# Nanobody substitutions against a Uma2 family endonuclease

The target is a Uma2 family endonuclease from Cyanobacteriota, or possibly one domain of it.

Target sequence: MRAARLRRSPRYFGELVPDLVVEIKSQSDRIKPIVKKINKFIQLGAQVGILIDPDEETVTVYRPEGELIVLENEDILTIPELFPGWELPIYELWPPIFTEAETQA

The site combines a hydrophobic strand segment, I69 to L71, with loops carrying I76, T78, P80 and the acidic E72, E74, D75 and E87. The binder is a 124-residue nanobody, numbered sequentially rather than by an antibody scheme.

Starting binder: DVQLVESGGGLVHPGGSLRLSCAASGRTFSIYAMGWFRQAPGKDREFVAAISLETGSTYYADSVQGRFTISRDNDKNSVYLQMNSLKPEDTAVYYCAALVGAFLSRRPRRYNYWGRGTQVTVSS

This is the structural model for those sequences.
Amino acid sequence: MRAARLRRSPRYFGELVPDLVVEIKSQSDRIKPIVKKINKFIQLGAQVGILIDPDEETVTVYRPEGELIVLENEDILTIPELFPGWELPIYELWPPIFTEAETQA
Amino acid sequence: DVQLVESGGGLVHPGGSLRLSCAASGRTFSIYAMGWFRQAPGKDREFVAAISLETGSTYYADSVQGRFTISRDNDKNSVYLQMNSLKPEDTAVYYCAALVGAFLSRRPRRYNYWGRGTQVTVSS
């Protein structure tokens, strides 16, 4: 897997935009500011934005074009634009719980 | 538009083998993953196997792991399901499915295109 570096030339010195933006929503965060931040980076040239929501156990994928994709535990995240061949089953993102097993279905 | 055509179904004795084929045509450049699902009478459609057309990575339902092998031939826009050690509980209509988004899934509702299905019957 390659390091995530911006390969596209910046238009000028003071403006570097990452290819990938990842945000993790904490319990105390409000979702709207996070989504606005991700969409801003996409608008500025990021190729992929990822919102990880541990409370909902979802991963939302933002791209410059195309529909918003909300991935759940039976889905597998891929980012072929940046990491060809890399795959992440969504259920692997959440911390293991050994006291109750009600979430494995 | 994408069209999927399954073939290779049939009747086989327990312990036997079958090889299913699925040929994709149309706008196949948009397909990221293909999979096989099956539906037995009176039951819901269930996941069997999926393969990434990008990476070749494969995923299987627990019930078929070690007995079934999914493979691809990108030059022919086709995927295959080699089914070995067949059991009566494998009896179902097998459907080929294609997923357009850049992800994979074990959920049938994620798949955008479906074939008409091919019957597999495992019986004495």
């Amino acid at each position: 897997m390659r390091a995530a570096r911006l390969r596209r030339s910046p238009r000028y010195f003071g403006e570097l935009v990452p290819d990938l933006v990842v945000e993790i929503k904490s319990q105390s965060d409000r979702i709207k500011p996070i989504v606005k931040k991700i969409n801003k980076f996409i608008q500025l040239g990021a190729q992929v934005g990822i919102l990880i929501d541990p409370d909902e156990e979802t991963v939302t994928v933002y791209r410059p074009e195309g529909e918003l994709i909300v991935l759940e535990n039976e889905d597998i995240l891929t980012i072929p634009e940046l990491f060809p061949g890399w795959e992440l089953p969504i259920y692997e993102l959440w911390p293991p719980i050994f006291t109750e097993a009600e979430t494995q279905a | 538009d994408v069209q999927l055509v399954e073939s290779g179904g049939g009747l086989v004795h327990p312990g036997g083998s079958l090889r299913l084929s699925c040929a994709a045509s149309g706008r196949t450049f948009s397909i990221y993953a293909m999979g096989w699902f099956r539906q037995a009478p009176g039951k819901d459609r269930e996941f069997v196997a999926a393969i990434s057309l990008e990476t070749g990575s494969t995923y299987y339902a627990d019930s078929v792991q070690g007995r079934f092998t999914i493979s691809r031939d990108n030059d022919k826009n086709s995927v295959y399901l080699q089914m070995n050690s067949l059991k009566p509980e494998d009896t179902a209509v097998y459907y080929c499915a294609a997923l357009v988004g850049a992800f994979l899934s074990r959920r049938p509702r994620r798949y955008n295109y479906w074939g008409r299905g091919t019957q597999v019957t495992v019986s004495s």

All structures and outcomes here are computed predictions, unverified by measurement. Each candidate is built from and compared with the baseline, the best design so far. Substitutions are always in the binder.

## Candidate 1

Problem: Would R to I at position 110 be preferred over the baseline for engaging the target?

Solution: No, the baseline is predicted to bind far better. R110, in CDR3, hydrogen-bonds to the target's V70 backbone and forms a salt bridge with D75. Isoleucine's side chain can do neither, and no reliable pose emerges.

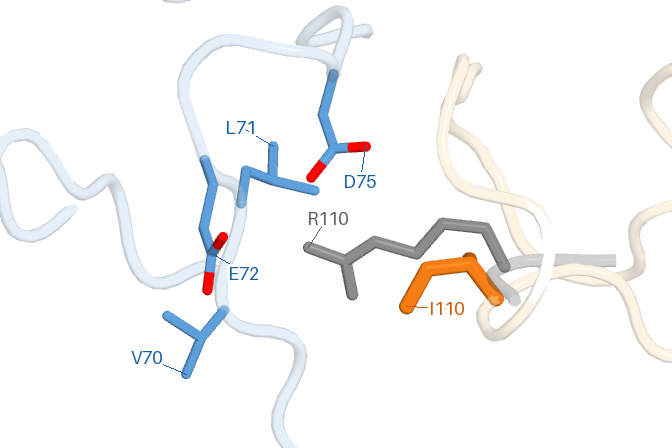
R to I at position 110 near target V70 and D75, with the old side chain gray, the new orange and target residues blue. In every panel, a dashed line is a polar contact in that particular model; the text follows the consensus of the predictions, so the two can differ.

## Candidate 2

Problem: Should Y to Q at position 32, with R to G at position 110, bind worse than the baseline?

Solution: Yes, far worse in the model, with no dependable pose. Y32, in CDR1, hydrogen-bonds to target T78 and rests against P80. Glutamine removes that ring and glycine removes the arginine's polar links, so either could be responsible.

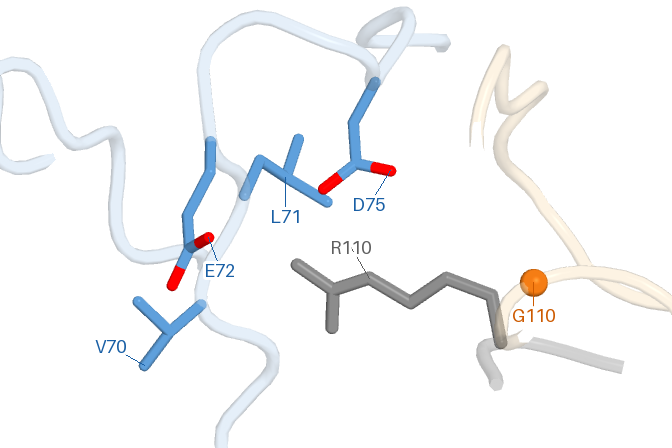
R to G at position 110 near target V70 and D75.

## Candidate 3

Problem: Can I order Y to F at position 32, with S to R at position 52, without losing binding?

Solution: Yes, predicted binding improves greatly. In CDR2, S52 only grazes target E87, whereas arginine forms a salt bridge with it and lies against T78. F32 trades tyrosine's hydrogen bond and P80 contact for packing against T78. The new charge pair plausibly helps, but neither substitution is isolated. This becomes the baseline.

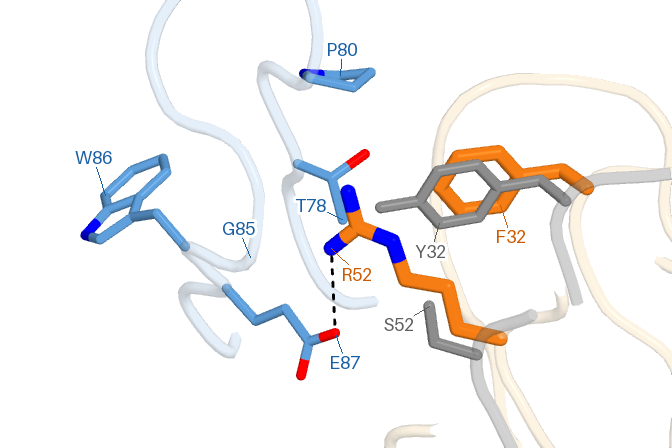
S to R at position 52 and Y to F at position 32 near target T78, P80 and E87.

## Candidate 4

Problem: Good or bad for binding: L to H at position 104?

Solution: Very bad, by prediction. L104, in CDR3, pairs its backbone with target I76 and nestles against I76, T78 and E87. Histidine yields no credible pose, perhaps because its flat, polar ring fits this spot poorly.

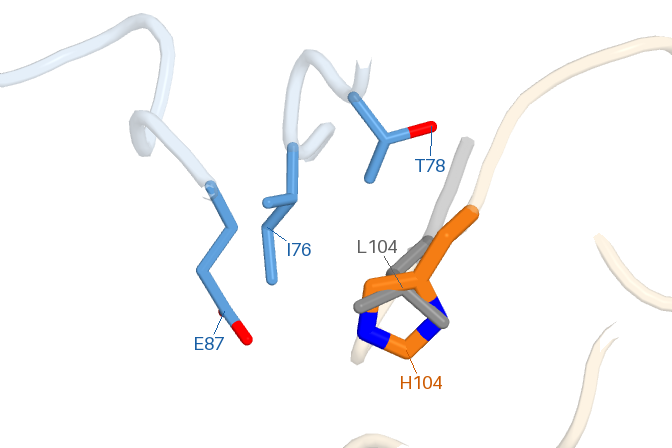
L to H at position 104 near target I76, T78 and E87.

## Candidate 5

Problem: Does R to E at position 52, with R to F at position 110, gain or lose affinity?

Solution: It loses much of its predicted affinity and has no settled pose. Both arginines' salt bridges, to target E87 and D75, become impossible, and glutamate may repel E87. Their separate costs are unknown.

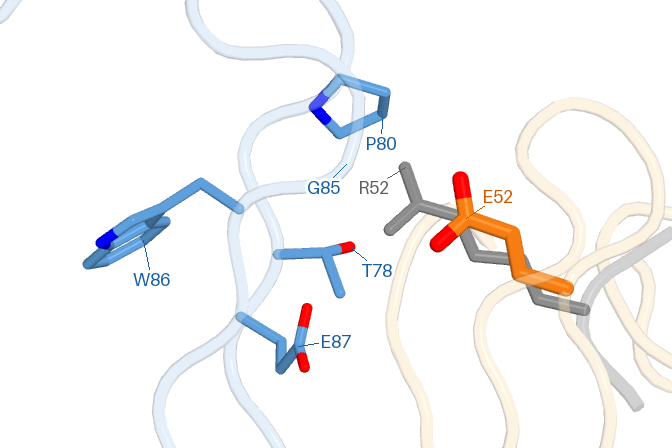
R to E at position 52 near target T78 and E87.

## Candidate 6

Problem: Does L to S at position 104 give the target a stronger partner?

Solution: No, a weaker one is predicted. Serine keeps the backbone bond and packing with target I76 but no longer reaches T78 or E87. It seems small enough to fit, yet too small to fill leucine's place.

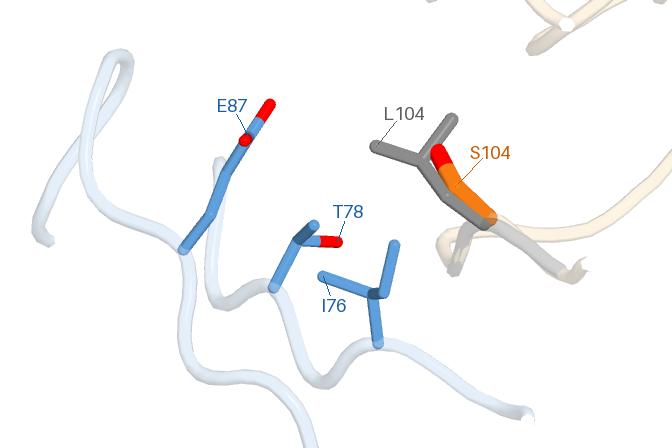
L to S at position 104 near target I76, T78 and E87.

## Candidate 7

Problem: Would L to Y at position 104 be preferred over the baseline?

Solution: No, the baseline is expected to bind far better. Like histidine, tyrosine leaves the pose unresolved, suggesting that rings do not suit the space beside target I76.

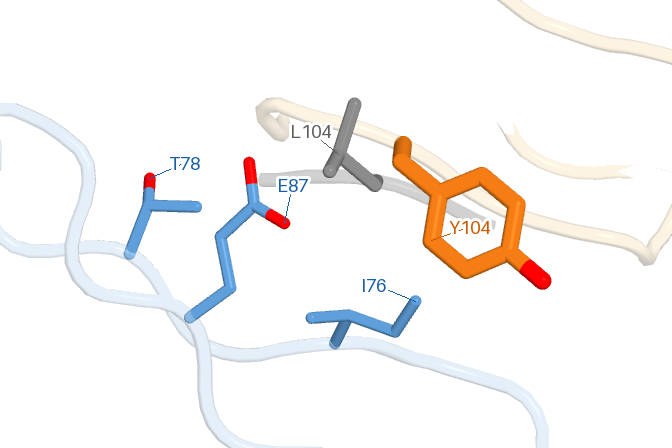
L to Y at position 104, overlaid on the baseline pose, near target I76, T78 and E87.

## Candidate 8

Problem: Should R to Y at position 110 bind worse than the baseline?

Solution: Yes, modelled binding is worse. Tyrosine preserves the hydrogen bond to the target's V70 backbone but loses the D75 salt bridge, and binder R106 loses its backbone bond to E74. A hydrogen-bond donor apparently does only part of arginine's job.

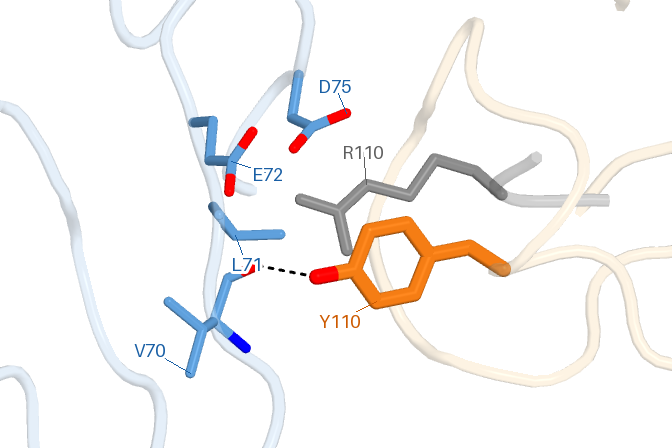
R to Y at position 110 near target V70 and D75.

## Candidate 9

Problem: Can I order F to M at position 103, with L to Y at position 104, without losing binding?

Solution: No, predicted binding drops sharply, with no trustworthy pose. F103, in CDR3, covers the target's hydrophobic I69 and L71. Since Y104 alone does similar harm, this says little about methionine.

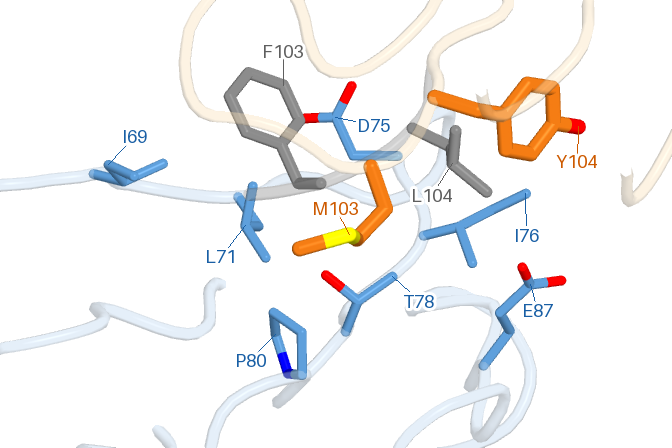
F to M at position 103 and L to Y at position 104, overlaid on the baseline pose, near target I69, L71 and I76.

## Candidate 10

Problem: Good or bad for binding: F to H at position 32, with T to H at position 55?

Solution: Bad, the model predicts. H32 hydrogen-bonds to target T78 in place of packing, and H55, in CDR2, rests against G85, which threonine only brushes. Binder R106 loses its backbone bond to E74. These contacts do not reveal which substitution is costly.

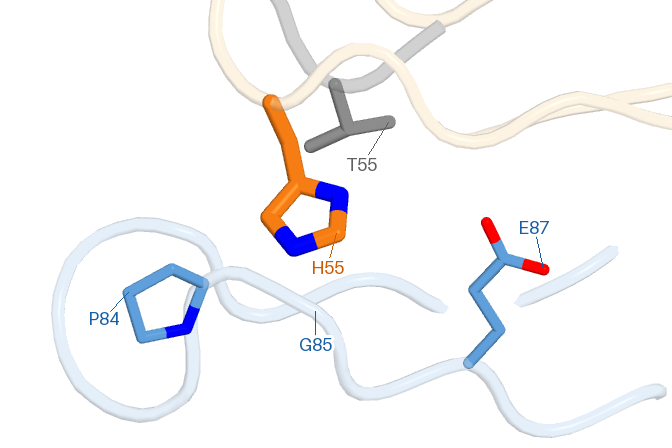
T to H at position 55 near target P84, G85 and E87.

## Candidate 11

Problem: Does F to Y at position 103, with R to T at position 107, gain or lose affinity?

Solution: Computed affinity falls steeply, and the pose shifts. Y103 leaves target I69 and L71, only skimming I76 and T78. T107, in CDR3, lacks arginine's salt bridges to E72 and E74. The added hydroxyl at 103 may suit the hydrophobic patch poorly, but the effects are not separated.

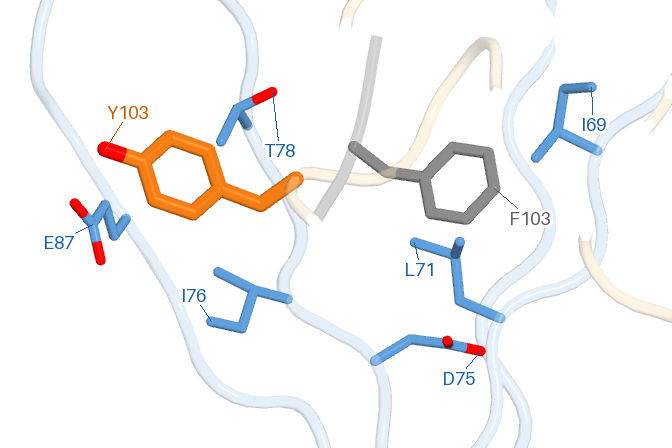
F to Y at position 103 near target I69, L71, I76 and T78.

## Candidate 12

Problem: Does Y to R at position 59 give the target a stronger partner?

Solution: No, a far weaker one is predicted, with no convincing pose. Y59, in CDR2, lies against target I76 and E87 and hydrogen-bonds to E87. Arginine complements the charge but probably cannot replace the ring's packing.

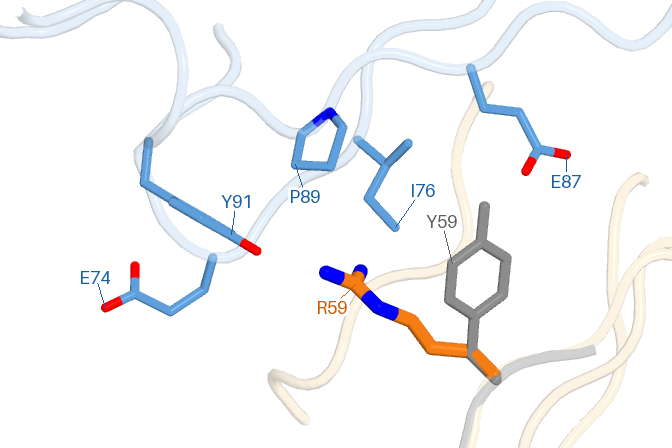
Y to R at position 59, overlaid on the baseline pose, near target I76 and E87.

## Candidate 13

Problem: Would R to A at position 107 be preferred over the baseline?

Solution: Yes, it is predicted to bind far better. Alanine gives up salt bridges to target E72 and E74 while still touching E74. Binder S105 gains packing against D75, and L104 loses it against T78. The contacts do not explain so large a gain, though a small side chain might let the loop settle. This becomes the baseline.

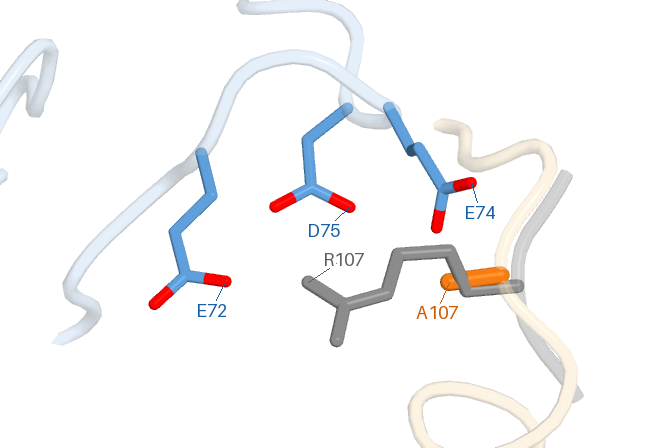
R to A at position 107 near target E72, E74 and D75.

## Candidate 14

Problem: Should S to Q at position 105 bind worse than the baseline?

Solution: Yes, far worse by prediction, without a reliable pose. S105, in CDR3, hydrogen-bonds to target D75 and the E74 backbone. Glutamine is also polar but is probably too long for this close fit.

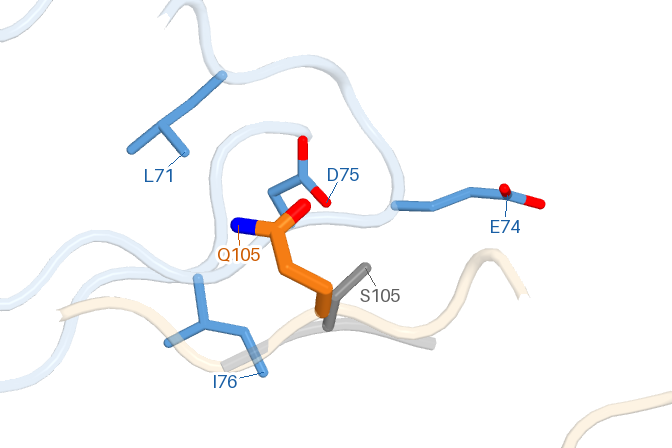
S to Q at position 105, overlaid on the baseline pose, near target E74 and D75.

## Candidate 15

Problem: Can I order S to Y at position 105 without losing binding?

Solution: No, expected binding drops heavily, and the pose is again uncertain. Tyrosine carries its hydroxyl much farther out than serine, supporting the inference that room beside target D75 is limited.

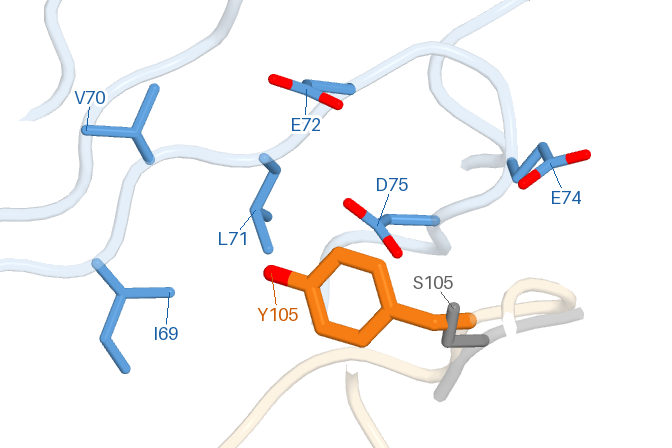
S to Y at position 105, overlaid on the baseline pose, near target L71, E74 and D75.

## Candidate 16

Problem: Good or bad for binding: R to S at position 52, with A to E at position 107?

Solution: Very bad in the model. Serine loses arginine's contacts with target T78, E87 and the P84 backbone. E107 brings negative charge near target E74, hardly touching it, and binder R109 loses a salt bridge to E72. Both substitutions may contribute.

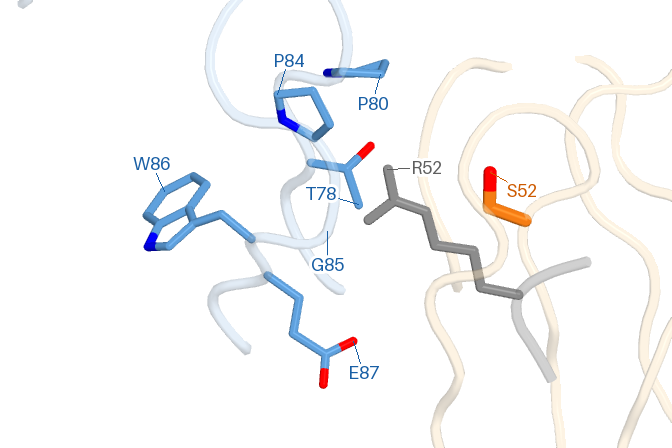
R to S at position 52 near target T78, P84 and E87.

## Candidate 17

Problem: Does F to G at position 32, with R to K at position 106, gain or lose affinity?

Solution: Predicted affinity drops greatly. K106, in CDR3, keeps the backbone bond to target E74, but G32 loses touch with T78. Binder R52 also loses its hold on T78, P84 and E87, so the ring at 32 may help position it.

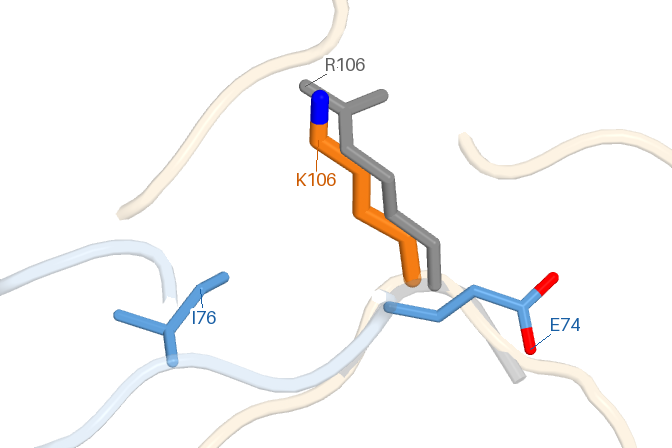
R to K at position 106 near target E74 and I76.

## Candidate 18

Problem: Does F to Y at position 32, with R to S at position 52, give the target a stronger partner?

Solution: No, a far weaker one is expected. Y32 regains its contacts with target T78 and P80, while S52 makes no lasting contact. Reversing candidate 3 confirms the pair's modelled value without separating its members.

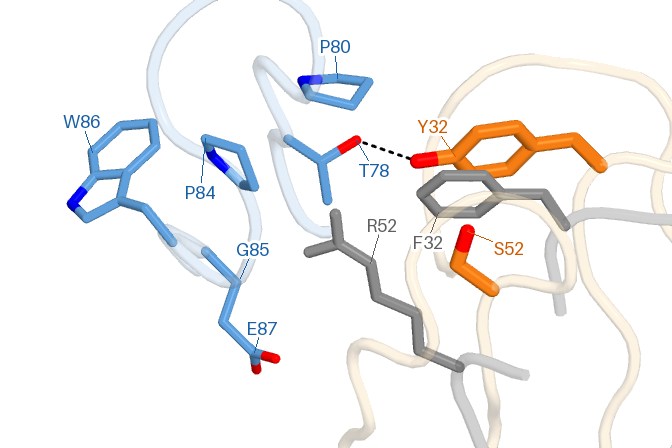
R to S at position 52 and F to Y at position 32 near target T78, P80 and E87.

## Candidate 19

Problem: Would R to K at position 106 be preferred over the baseline?

Solution: No, predicted binding is about equal, so the baseline stays. Either residue bonds to target E74 through its backbone. This points to G32 as the likely cause of the loss in candidate 17.

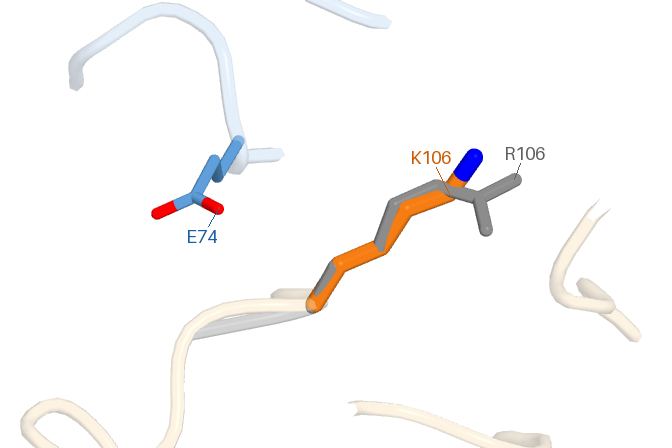
R to K at position 106 near target E74.

## What the target wants

The best design is candidate 13, predicted to bind far better than the start, with a confidently modelled interface. It carries Y to F at position 32, S to R at position 52 and R to A at position 107.

Final binder: DVQLVESGGGLVHPGGSLRLSCAASGRTFSIFAMGWFRQAPGKDREFVAAIRLETGSTYYADSVQGRFTISRDNDKNSVYLQMNSLKPEDTAVYYCAALVGAFLSRAPRRYNYWGRGTQVTVSS

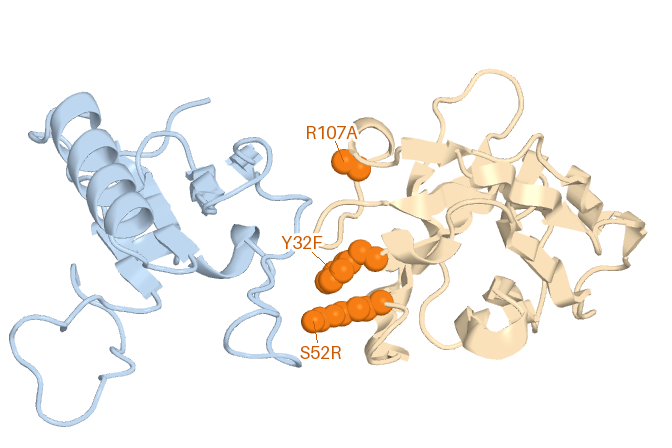
The final complex, with the target pale blue, the binder pale orange and side chains differing from the start as orange spheres.

The predictions favor a CDR3 whose backbone at 102, 104 and 106 bonds to target T78, I76 and E74. Along it they favor phenylalanine at 103 over target I69 and L71, leucine at 104 against I76, a small serine at 105 beside D75, and arginine at 110 linking V70 and D75. Position 106 accepts arginine or lysine, and 107 prefers alanine to arginine.

Outside CDR3, they favor phenylalanine at 32 together with arginine at 52 against target T78, with binder R52, S57 and Y59 converging on target E87.

The substitutions to avoid are rings or serine at 104, long side chains at 105, uncharged replacements at 110 and probably glycine at 32. Although the site is acidic, positive charge is no general remedy: arginine is disfavored at both 59 and 107.